Scientist: The target is a TNase-like domain-containing protein from Phytohabitans, possibly just one domain of it.

Target sequence: MSAIRYSAAALLASALVAPGGTAHAPVGVGTVTHISDGDTIVVSTVAEPVRLLGIDAPEDPADCGGPDATHFATITLEGREVTLTTDPTQASHDRYGRLLAYATLTDGTNYSVAAAEVGVVRAYTFEKPVQLAGEIAAAEQRAKSGGLGIWGPPCYAE

The starting design is a 67-residue minibinder with two helices: MKKKLTKEELREWYKKRKEFYKEQAAKFKEFVKTSDKGEKSFRGIIFLFIFYLYIRRMKYIKKLLKK

Backbone model:
Amino acid sequence: MSAIRYSAAALLASALVAPGGTAHAPVGVGTVTHISDGDTIVVSTVAEPVRLLGIDAPEDPADCGGPDATHFATITLEGREVTLTTDPTQASHDRYGRLLAYATLTDGTNYSVAAAEVGVVRAYTFEKPVQLAGEIAAAEQRAKSGGLGIWGPPCYAE
Amino acid sequence: MKKKLTKEELREWYKKRKEFYKEQAAKFKEFVKTSDKGEKSFRGIIFLFIFYLYIRRMKYIKKLLKK
């Protein structure tokens, strides 16, 4: 029983067609062209920045762990194809005009879960939990248990 | 609230984390043996990043324990 890995089965949804315009690409495929920080990215098929659902990265560089969150986003996302998926329990955009979406890598890995797993972000809920909140929280707990990233020295987050 | 550890607590933290990272290393070896792309895959990148943070963390703790 070793089934805690991301399964390739999640890739079936990645066949969704990228939208033709630049506004509102709640489900679509694009290449990550810029990493703003550990929870905000720019994708080639979306005009506005994408705020990654369910996580909150420490501020880069002001908060402990912020640069690590940006670094992890850079090595896993920058220049790579992602599938963006909105969450029907959430608004499509936040008050700053950013698209609220999950970014899924070509092997089916959800970025928010991966970032929580390595301990570079916190699980985050604004008003109501995202659909993947349980999975993100479980990844966060595994990171806490290992003292990974922000959960141990030098940050000592709680 | 952040909590600063004493030297004794840091030594205990270090011992517990050493066992944890031994387990992670074993999982990574198995993953590389059973994965087509191994360390080049996204899952491989994730494991390598965890190990990078572990090494940096252990250097930091060793430095603190010397003081």
């Amino acid at each position: 029983m070793s089934a805690i890995r991301y399964s390739a089965a999640a890739l079936l949804a990645s066949a969704l067609v990228a939208p033709g315009g630049t506004a509102h690409a709640p489900v679509g495929v694009g290449t990550v062209t810029h990493i703003s920080d550990g929870d905000t990215i720019v994708v080639s098929t979306v005009a506005e920045p994408v705020r990654l659902l369910g996580i909150d990265a420490p501020e880069d560089p002001a908060d402990c762990g912020g640069p690590d969150a940006t670094h992890f986003a850079t090595i896993t996302l920058e220049g790579r194809e992602v599938t963006l998926t909105t969450d029907p329990t959430q608004a499509s955009h936040d008050r700053y005009g950013r698209l609220l979406a999950y970014a899924t890598l070509t092997d089916g890995t959800n970025y928010s879960v991966a970032a929580a797993e390595v301990g570079v972000v916190r699980a985050y809920t604004f008003e109501k939990p995202v659909q993947l909140a349980g999975e993100i929280a479980a990844a966060e707990q595994r990171a806490k248990s290992g003292g990974l990233g922000i959960w141990g020295p030098p940050c000592y987050a709680e | 609230m952040k909590k600063k550890l004493t030297k004794e607590e840091l030594r205990e933290w270090y011992k517990k984390r050493k066992e944890f990272y031994k387990e992670q290393a074993a999982k990574f070896k198995e993953f590389v043996k059973t994965s087509d792309k191994g360390e080049k895959s996204f899952r491989g990148i994730i494991f390598l990043f965890i190990f990078y943070l572990y090494i940096r963390r252990m250097k930091y703790i060793k430095k603190l324990l010397k003081k």

Where does it sit?

Colleague: Across the target's helical residues Asp68, His71, Phe72, Ile75 and Val118, and along its stretch from Gly146 to Tyr156, mostly loop. Every structure and outcome here is a computed prediction, unchecked by experiment.

Scientist: We compare each mutant with the working design, initially the starting one. Binder Tyr60, in the second helix, rests on target Pro153 and Pro154. Is Y60E likely to harm binding?

Colleague: No, it is predicted to be neutral, so the working design stands. Glu60 keeps Pro154, and the pose shifts, letting binder Arg57 pair with target Asp68. The ring seems dispensable.

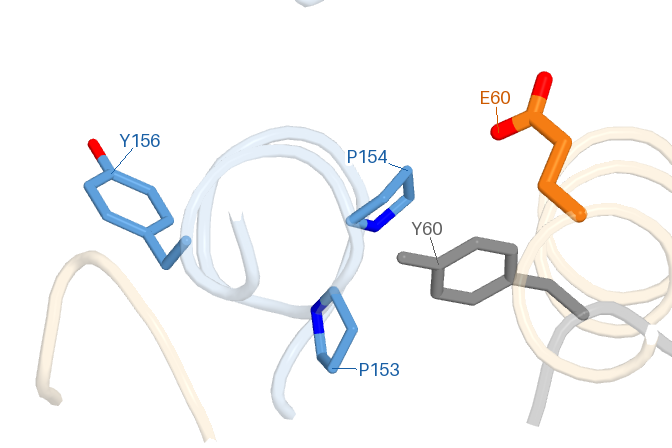
Y60E beside target Pro153, Pro154 and Tyr156, with the old side chain gray, the new one orange and target residues blue. Dashes in these pictures mark polar contacts in a single prediction; a bond that most other predictions lack is treated as absent in the text.

Scientist: In the first helix, binder Trp13 lies against target Gly147, Gly152 and Pro153, while Leu10 grazes Pro153 and Tyr156. In the second, Arg43 brushes target Ser7 and Asp107. Does L10Y/W13M/R43Y favour binding?

Colleague: The prediction disfavours it, and gives no reliable placement. Losing tryptophan's broad face against the loop may matter, but the swaps can't be separated.

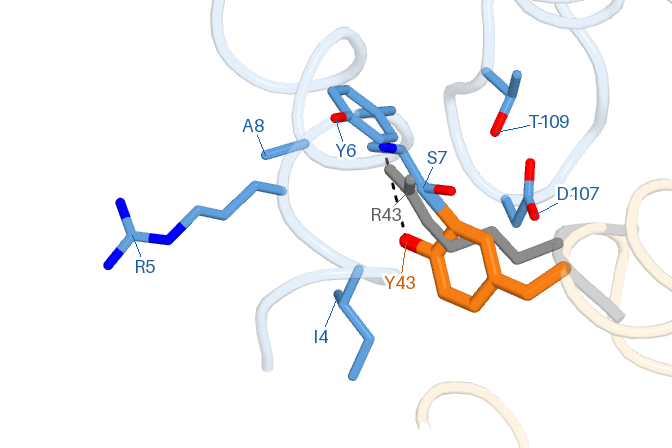
R43Y near target Ser7, Asp107 and Thr109.

Scientist: Rate Y21G/R43F/F49S. Besides Arg43, it replaces binder Tyr21, on target Leu148, and Phe49, which meets target His71, Phe72, Ile75, Val118 and Val120.

Colleague: It hurts in the prediction, leaving the pose uncertain. Serine probably can't fill that hydrophobic patch, and glycine may loosen the first helix.

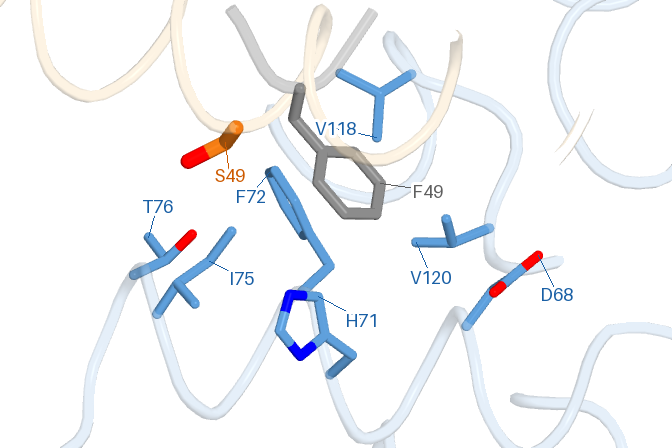
F49S among target His71, Phe72, Ile75, Val118 and Val120.

Scientist: Binder Lys2, in the N-terminal tail, skims target Cys155, Tyr156 and Glu158. Phe31 has no stable partner, and Ile50 touches target Val118 and Leu148. Is K2H/F31M/I50L an improvement?

Colleague: No, a predicted step backward. No dependable pose emerges, so contacts can't explain why.

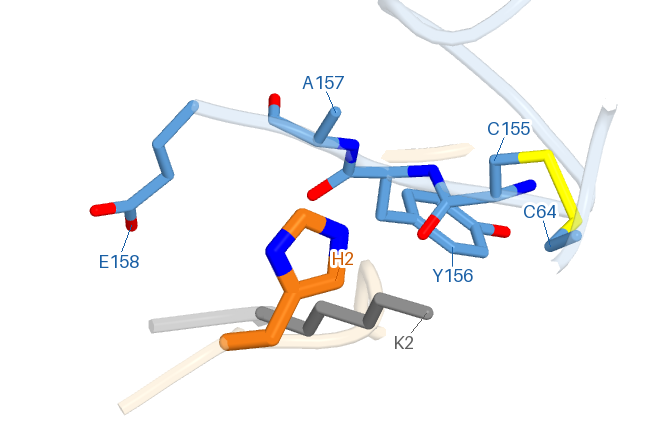
K2H, overlaid on the earlier pose, near target Cys155, Tyr156 and Glu158.

Scientist: K2Y/F42I/R43A changes the lightly engaged Lys2 and Arg43, plus binder Phe42, which sits on target Arg80, Leu105 and Asp107. Is it likely to be harmful?

Colleague: No, it is predicted to be beneficial and becomes the working design. Tyr2 settles on target Cys155 and Tyr156, Ile42 keeps Leu105 and Asp107, and Ala43 makes no lasting contact. The new ring may anchor the tail, though any of the swaps could contribute.

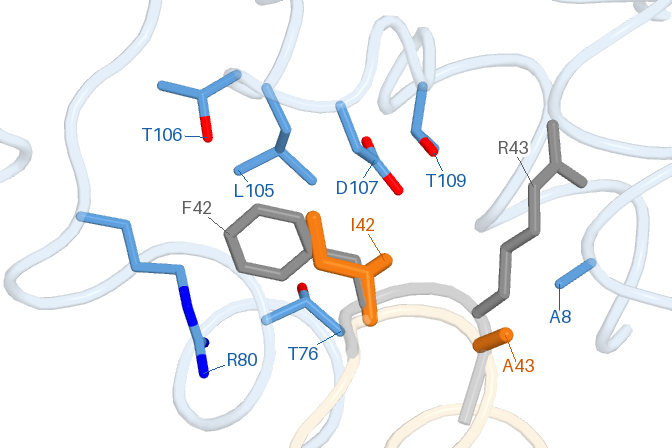
F42I and R43A near target Arg80, Leu105 and Asp107.

Scientist: Binder Arg57 hydrogen-bonds to the target backbone at Gly147, Gly149 and Pro153, and leans on Gly152 and Pro153. Does R57Q favour or disfavour binding?

Colleague: It favours binding in the prediction, and we keep it. Gln57 retains the Gly149 and Pro153 bonds and still rests on Pro153. Perhaps a shorter, neutral amide satisfies this backbone without the cost of burying a charge.

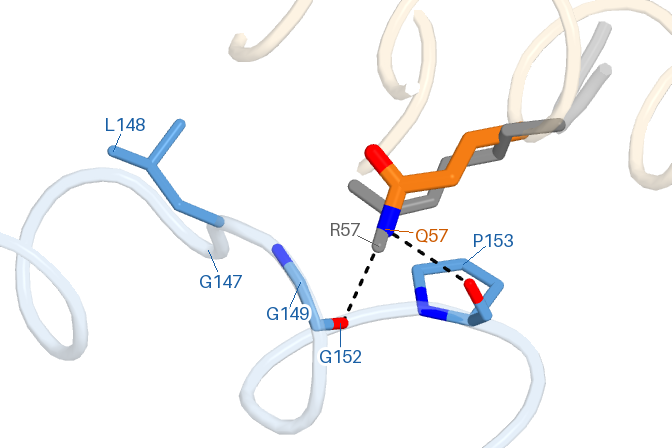
R57Q beside target Gly147, Gly149, Gly152 and Pro153.

Scientist: Binder Arg17 bonds to the backbone of target Gly146 and touches Leu148, while Tyr60 still covers the prolines. How do you rate R17E/Y60E?

Colleague: It is predicted to hurt. The pose moves, Glu17 meets target Tyr6 instead, Glu60 touches only Pro153, and binder Trp13 loses target Gly147. Y60E alone is neutral in the earlier design, so I suspect Glu17, whose negative charge may suit backbone carbonyls poorly.

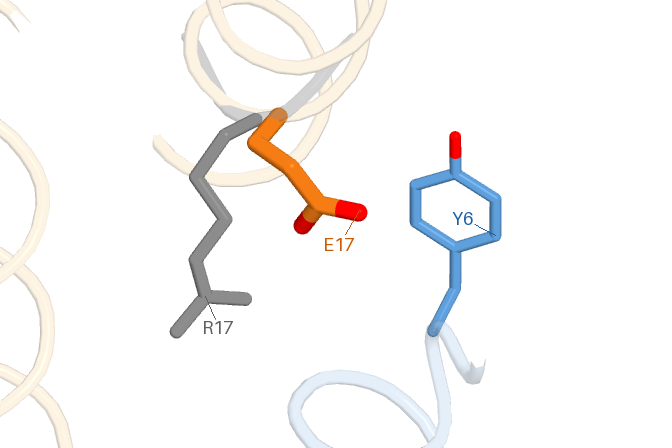
R17E near target Tyr6, with the old binder overlaid on the new pose.

Scientist: In the second helix, binder Leu53 grazes target Asp68, Val118, Val120 and Gly149, and Arg56 forms a salt bridge with Asp68. Phe31 has no regular contact. Does F31V/L53Y/R56G improve on the working design?

Colleague: No, it is a large predicted step backward, without a trustworthy pose. Tyrosine may crowd the interface, and glycine may weaken the helix.

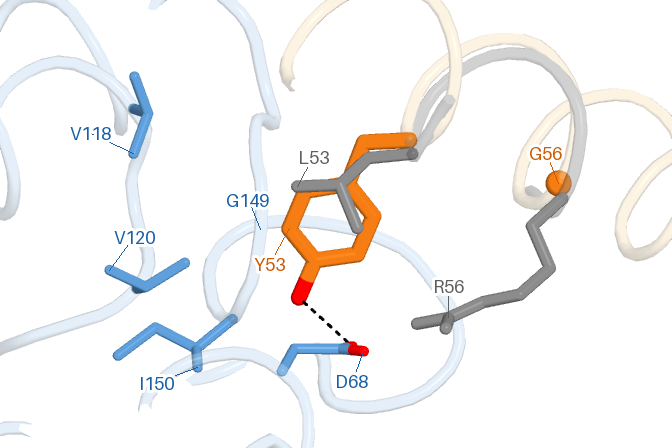
L53Y and R56G near target Asp68, Val118, Val120 and Gly149.

Scientist: Is F31Q, at that same unengaged binder position, likely to be harmful?

Colleague: No, likely neutral, and it isn't kept. Gln31 only brushes target Ile4, so this position probably contributes little.

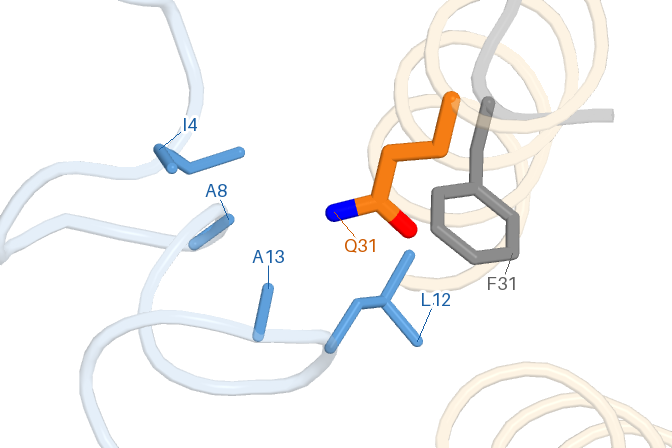
F31Q near target Ile4, Ala8 and Leu12.

Scientist: Binder Leu5 touches target Tyr156, Ile45 touches target Ile75, and Ala43 is free. Does L5M/A43I/I45F favour or disfavour binding?

Colleague: Neither, by prediction, so we leave it. Met5 keeps Tyr156, Ile43 skims target Asp107 and Thr109, and Phe45 trades Ile75 for Arg80. The extra bulk seems mostly to rearrange contacts.

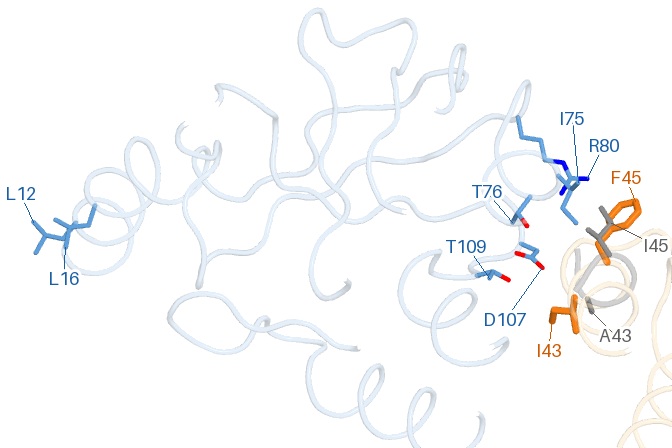
I45F and A43I near target Ile75, Arg80, Asp107 and Thr109.

Scientist: Rate R56K, at the binder's salt bridge to target Asp68.

Colleague: Neutral in the prediction, and not adopted. Lysine keeps the bridge, so arginine itself seems unnecessary.

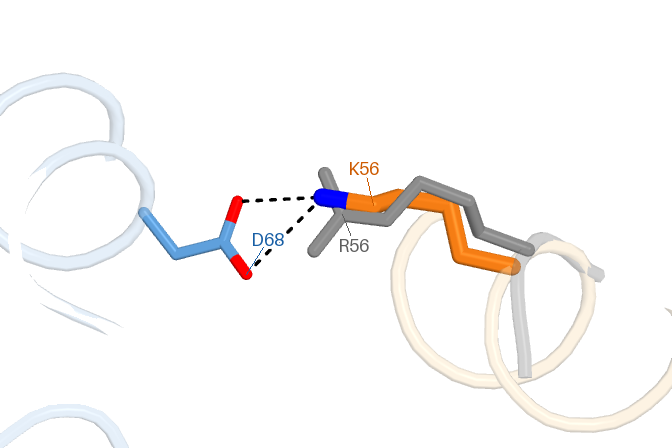
R56K beside target Asp68.

Scientist: Binder Lys3 lightly touches target Tyr156 and Glu158, and Phe49 fills the patch around target Phe72. Is K3R/F49E an improvement?

Colleague: No, it is predicted to be worse. Arg3 finds no steady partner, Glu49 keeps only target Phe72 and Ile75, and the tail loses contacts as the pose shifts. A carboxylate probably fits badly on this greasy surface.

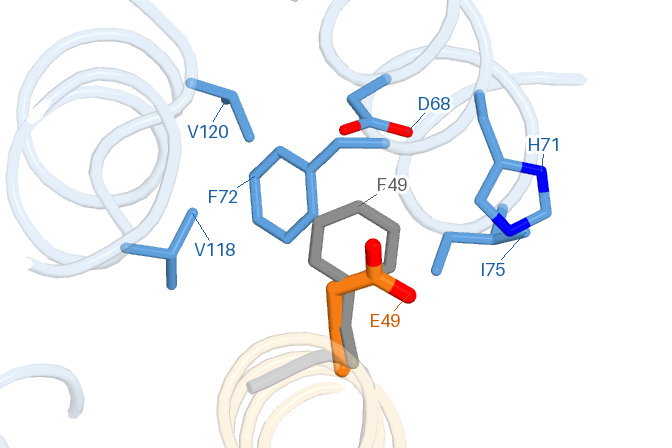
F49E among target His71, Phe72, Ile75 and Val118.

Scientist: F20Y/I45V/F49Y changes that Phe49, along with binder Phe20, on target Gly146 and Leu148, and Ile45, on target Ile75. Is it likely to harm binding?

Colleague: No, it is predicted to be neutral, and the working design stays. Tyr20 and Val45 keep those partners. Tyr49 covers most of the patch and hydrogen-bonds to target His71 and the Asp68 backbone. Retaining the ring probably preserves the fit.

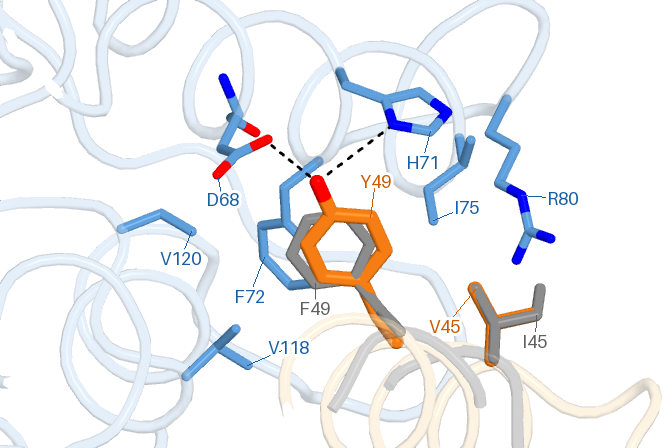
F49Y and I45V near target Asp68, His71, Phe72 and Ile75.

Scientist: Binder Glu19 has no stable contact, and its neighbour Phe20 lies on target Gly146 and Leu148. Does E19S/F20R favour binding?

Colleague: It strongly favours predicted binding and becomes the working design. Ser19 stays free, while Arg20 hydrogen-bonds to target Ser145 and the Arg142 backbone. Binder Lys16 reaches target Gly146, though Arg17 loses its bond there. This helix end probably welcomes hydrogen-bond donors, but removing Glu19 may also matter.

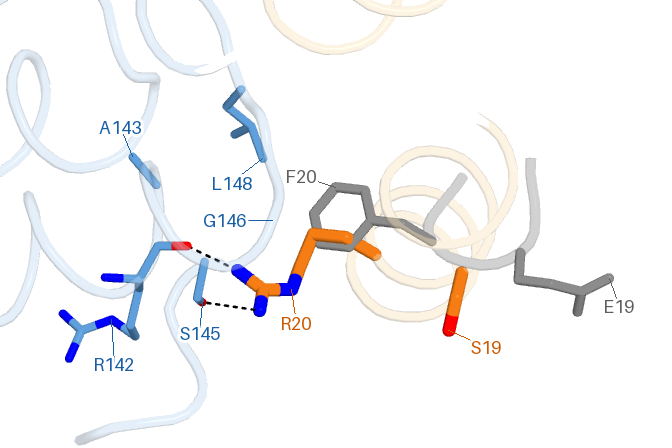
F20R and E19S near target Arg142, Ser145 and Gly146.

Scientist: Rate R20F/I42L/F47Y. Binder Arg20 makes those bonds, Ile42 touches target Leu105 and Asp107, and Phe47 has no consistent partner.

Colleague: It hurts badly in the prediction. The pose shifts, Leu42 adds target Thr76 and Thr109, and Tyr47 reaches target Ala3 and Ile4. Phe20 merely rests on Leu148, and the lost hydrogen bonds may outweigh those gains.

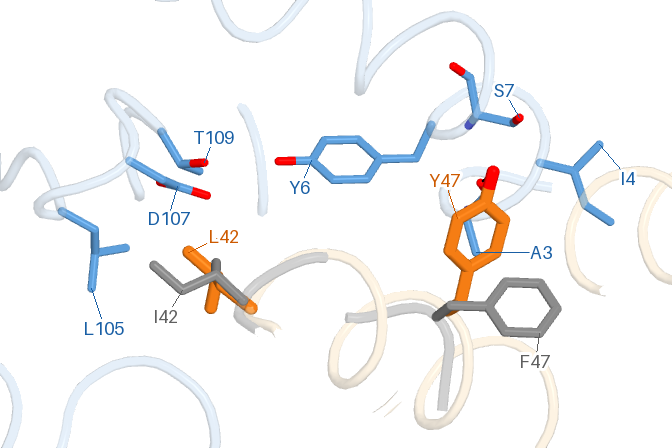
I42L and F47Y near target Ala3, Ile4, Leu105 and Asp107.

Scientist: Binder Ile46 sits against target Phe72, and Leu53 only grazes the area around target Asp68 and Val120. Is I46Q/L53F an improvement?

Colleague: No, a predicted step backward. Gln46 keeps Phe72, adds Val118 and bonds to the target's Ala114 backbone, while Phe53 presses on Asp68, Val120 and Gly149. But the pose moves, and the first helix loses contacts with target Gly146 to Leu148. The larger ring may be levering it away.

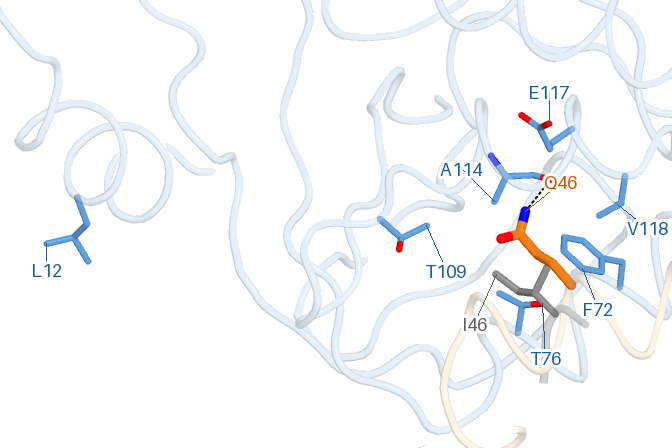
I46Q near target Phe72, Ala114 and Val118.

Scientist: Binder Phe28 touches target Leu12, and Phe49 spans target Asp68, His71, Phe72, Ile75, Val118 and Val120. Is F28L/F49I likely to be harmful?

Colleague: Yes, it is predicted to be very harmful. Leu28 loses its partner, and Ile49 reaches only Phe72 and Ile75. Hydrophobicity alone may not replace a ring's reach, although the swap at 28 could share the blame.

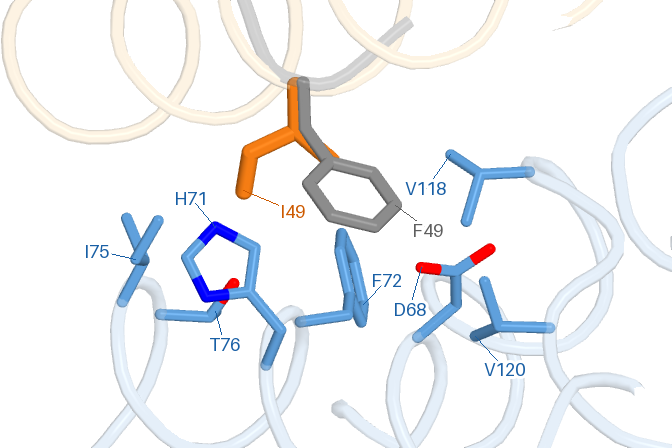
F49I among target His71, Phe72, Ile75 and Val120.

Scientist: Binder Arg17 now lies on target Gly147 and Leu148, Ile50 touches target Val118, and Arg56 pairs with target Asp68. Does R17V/I50M/R56S favour or disfavour binding?

Colleague: The prediction favours it, and it becomes the working design. Val17 and Ser56 make no lasting contacts, but Met50 spans Val118 and Leu148. In the shifted pose, binder Leu53 settles on target Asp68 and Leu148, and Lys16 bonds to the target's Ser145 backbone, while Arg20 gives up its earlier bonds. Better packing may offset the lost salt bridge.

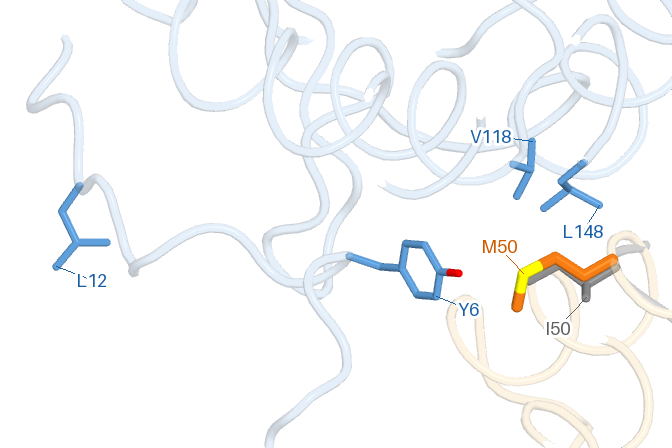
I50M near target Val118 and Leu148.

Scientist: Rate M1N/L53F/I55A. Binder Met1 and Ile55 have no stable partners, and Leu53 rests on target Asp68 and Leu148.

Colleague: It is predicted to hurt greatly. Asn1 grazes target Glu158, Ala55 stays free, and Phe53 adds target Val120 and Gly149. The pose shifts, the tail loses contacts with target Tyr156, and binder Trp13 leaves target Gly147. Again, a ring at 53 may be too bulky, though it is never tested alone.

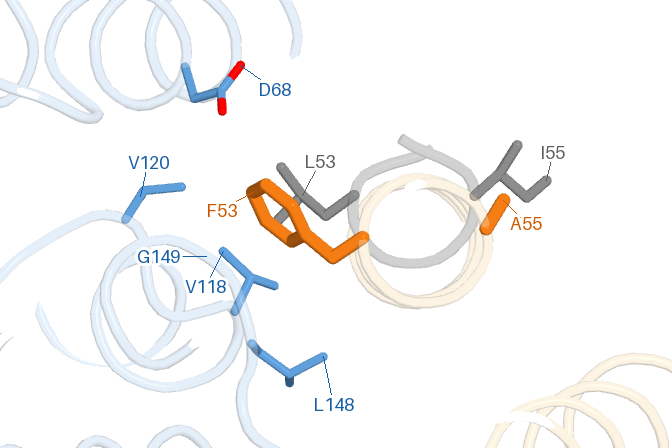
L53F and I55A near target Asp68, Val120, Leu148 and Gly149.

Scientist: Which design is best overall?

Colleague: The one carrying K2Y/R17V/E19S/F20R/F42I/R43A/I50M/R56S/R57Q. It is predicted to be far better than the start, with a confidently modelled interface.

Final sequence: MYKKLTKEELREWYKKVKSRYKEQAAKFKEFVKTSDKGEKSIAGIIFLFMFYLYISQMKYIKKLLKK

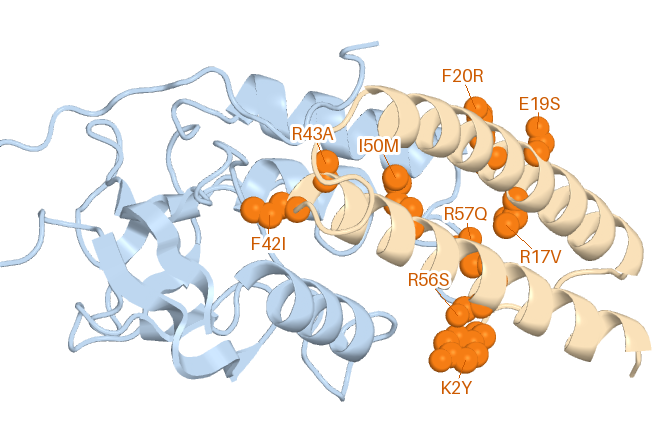
The final complex, with the target pale blue, the binder pale orange and side chains that differ from the start as orange spheres.

Scientist: What does this target want from a binder?

Colleague: The predictions favour an aromatic ring at binder position 49, on target His71, Phe72 and Ile75, surrounded by aliphatic side chains at 42, 45 and 46, methionine at 50 and leucine at 53. Along the target's loop, they favour binder Trp13 lying against the glycines and Pro153, and a tail that reaches target Tyr156. They also favour hydrogen-bond donors facing the target backbone: binder Lys16 and Arg20 at Ser145, and Gln57 from Gly147 to Pro153.

The salt bridge from binder position 56 and the ring at 60 appear optional. The predictions argue against a non-aromatic residue at 49, a ring at 53 and an acid at 17, though all that evidence comes from combined swaps. Extra local contacts seem a poor trade when the binder slips off the target's loop.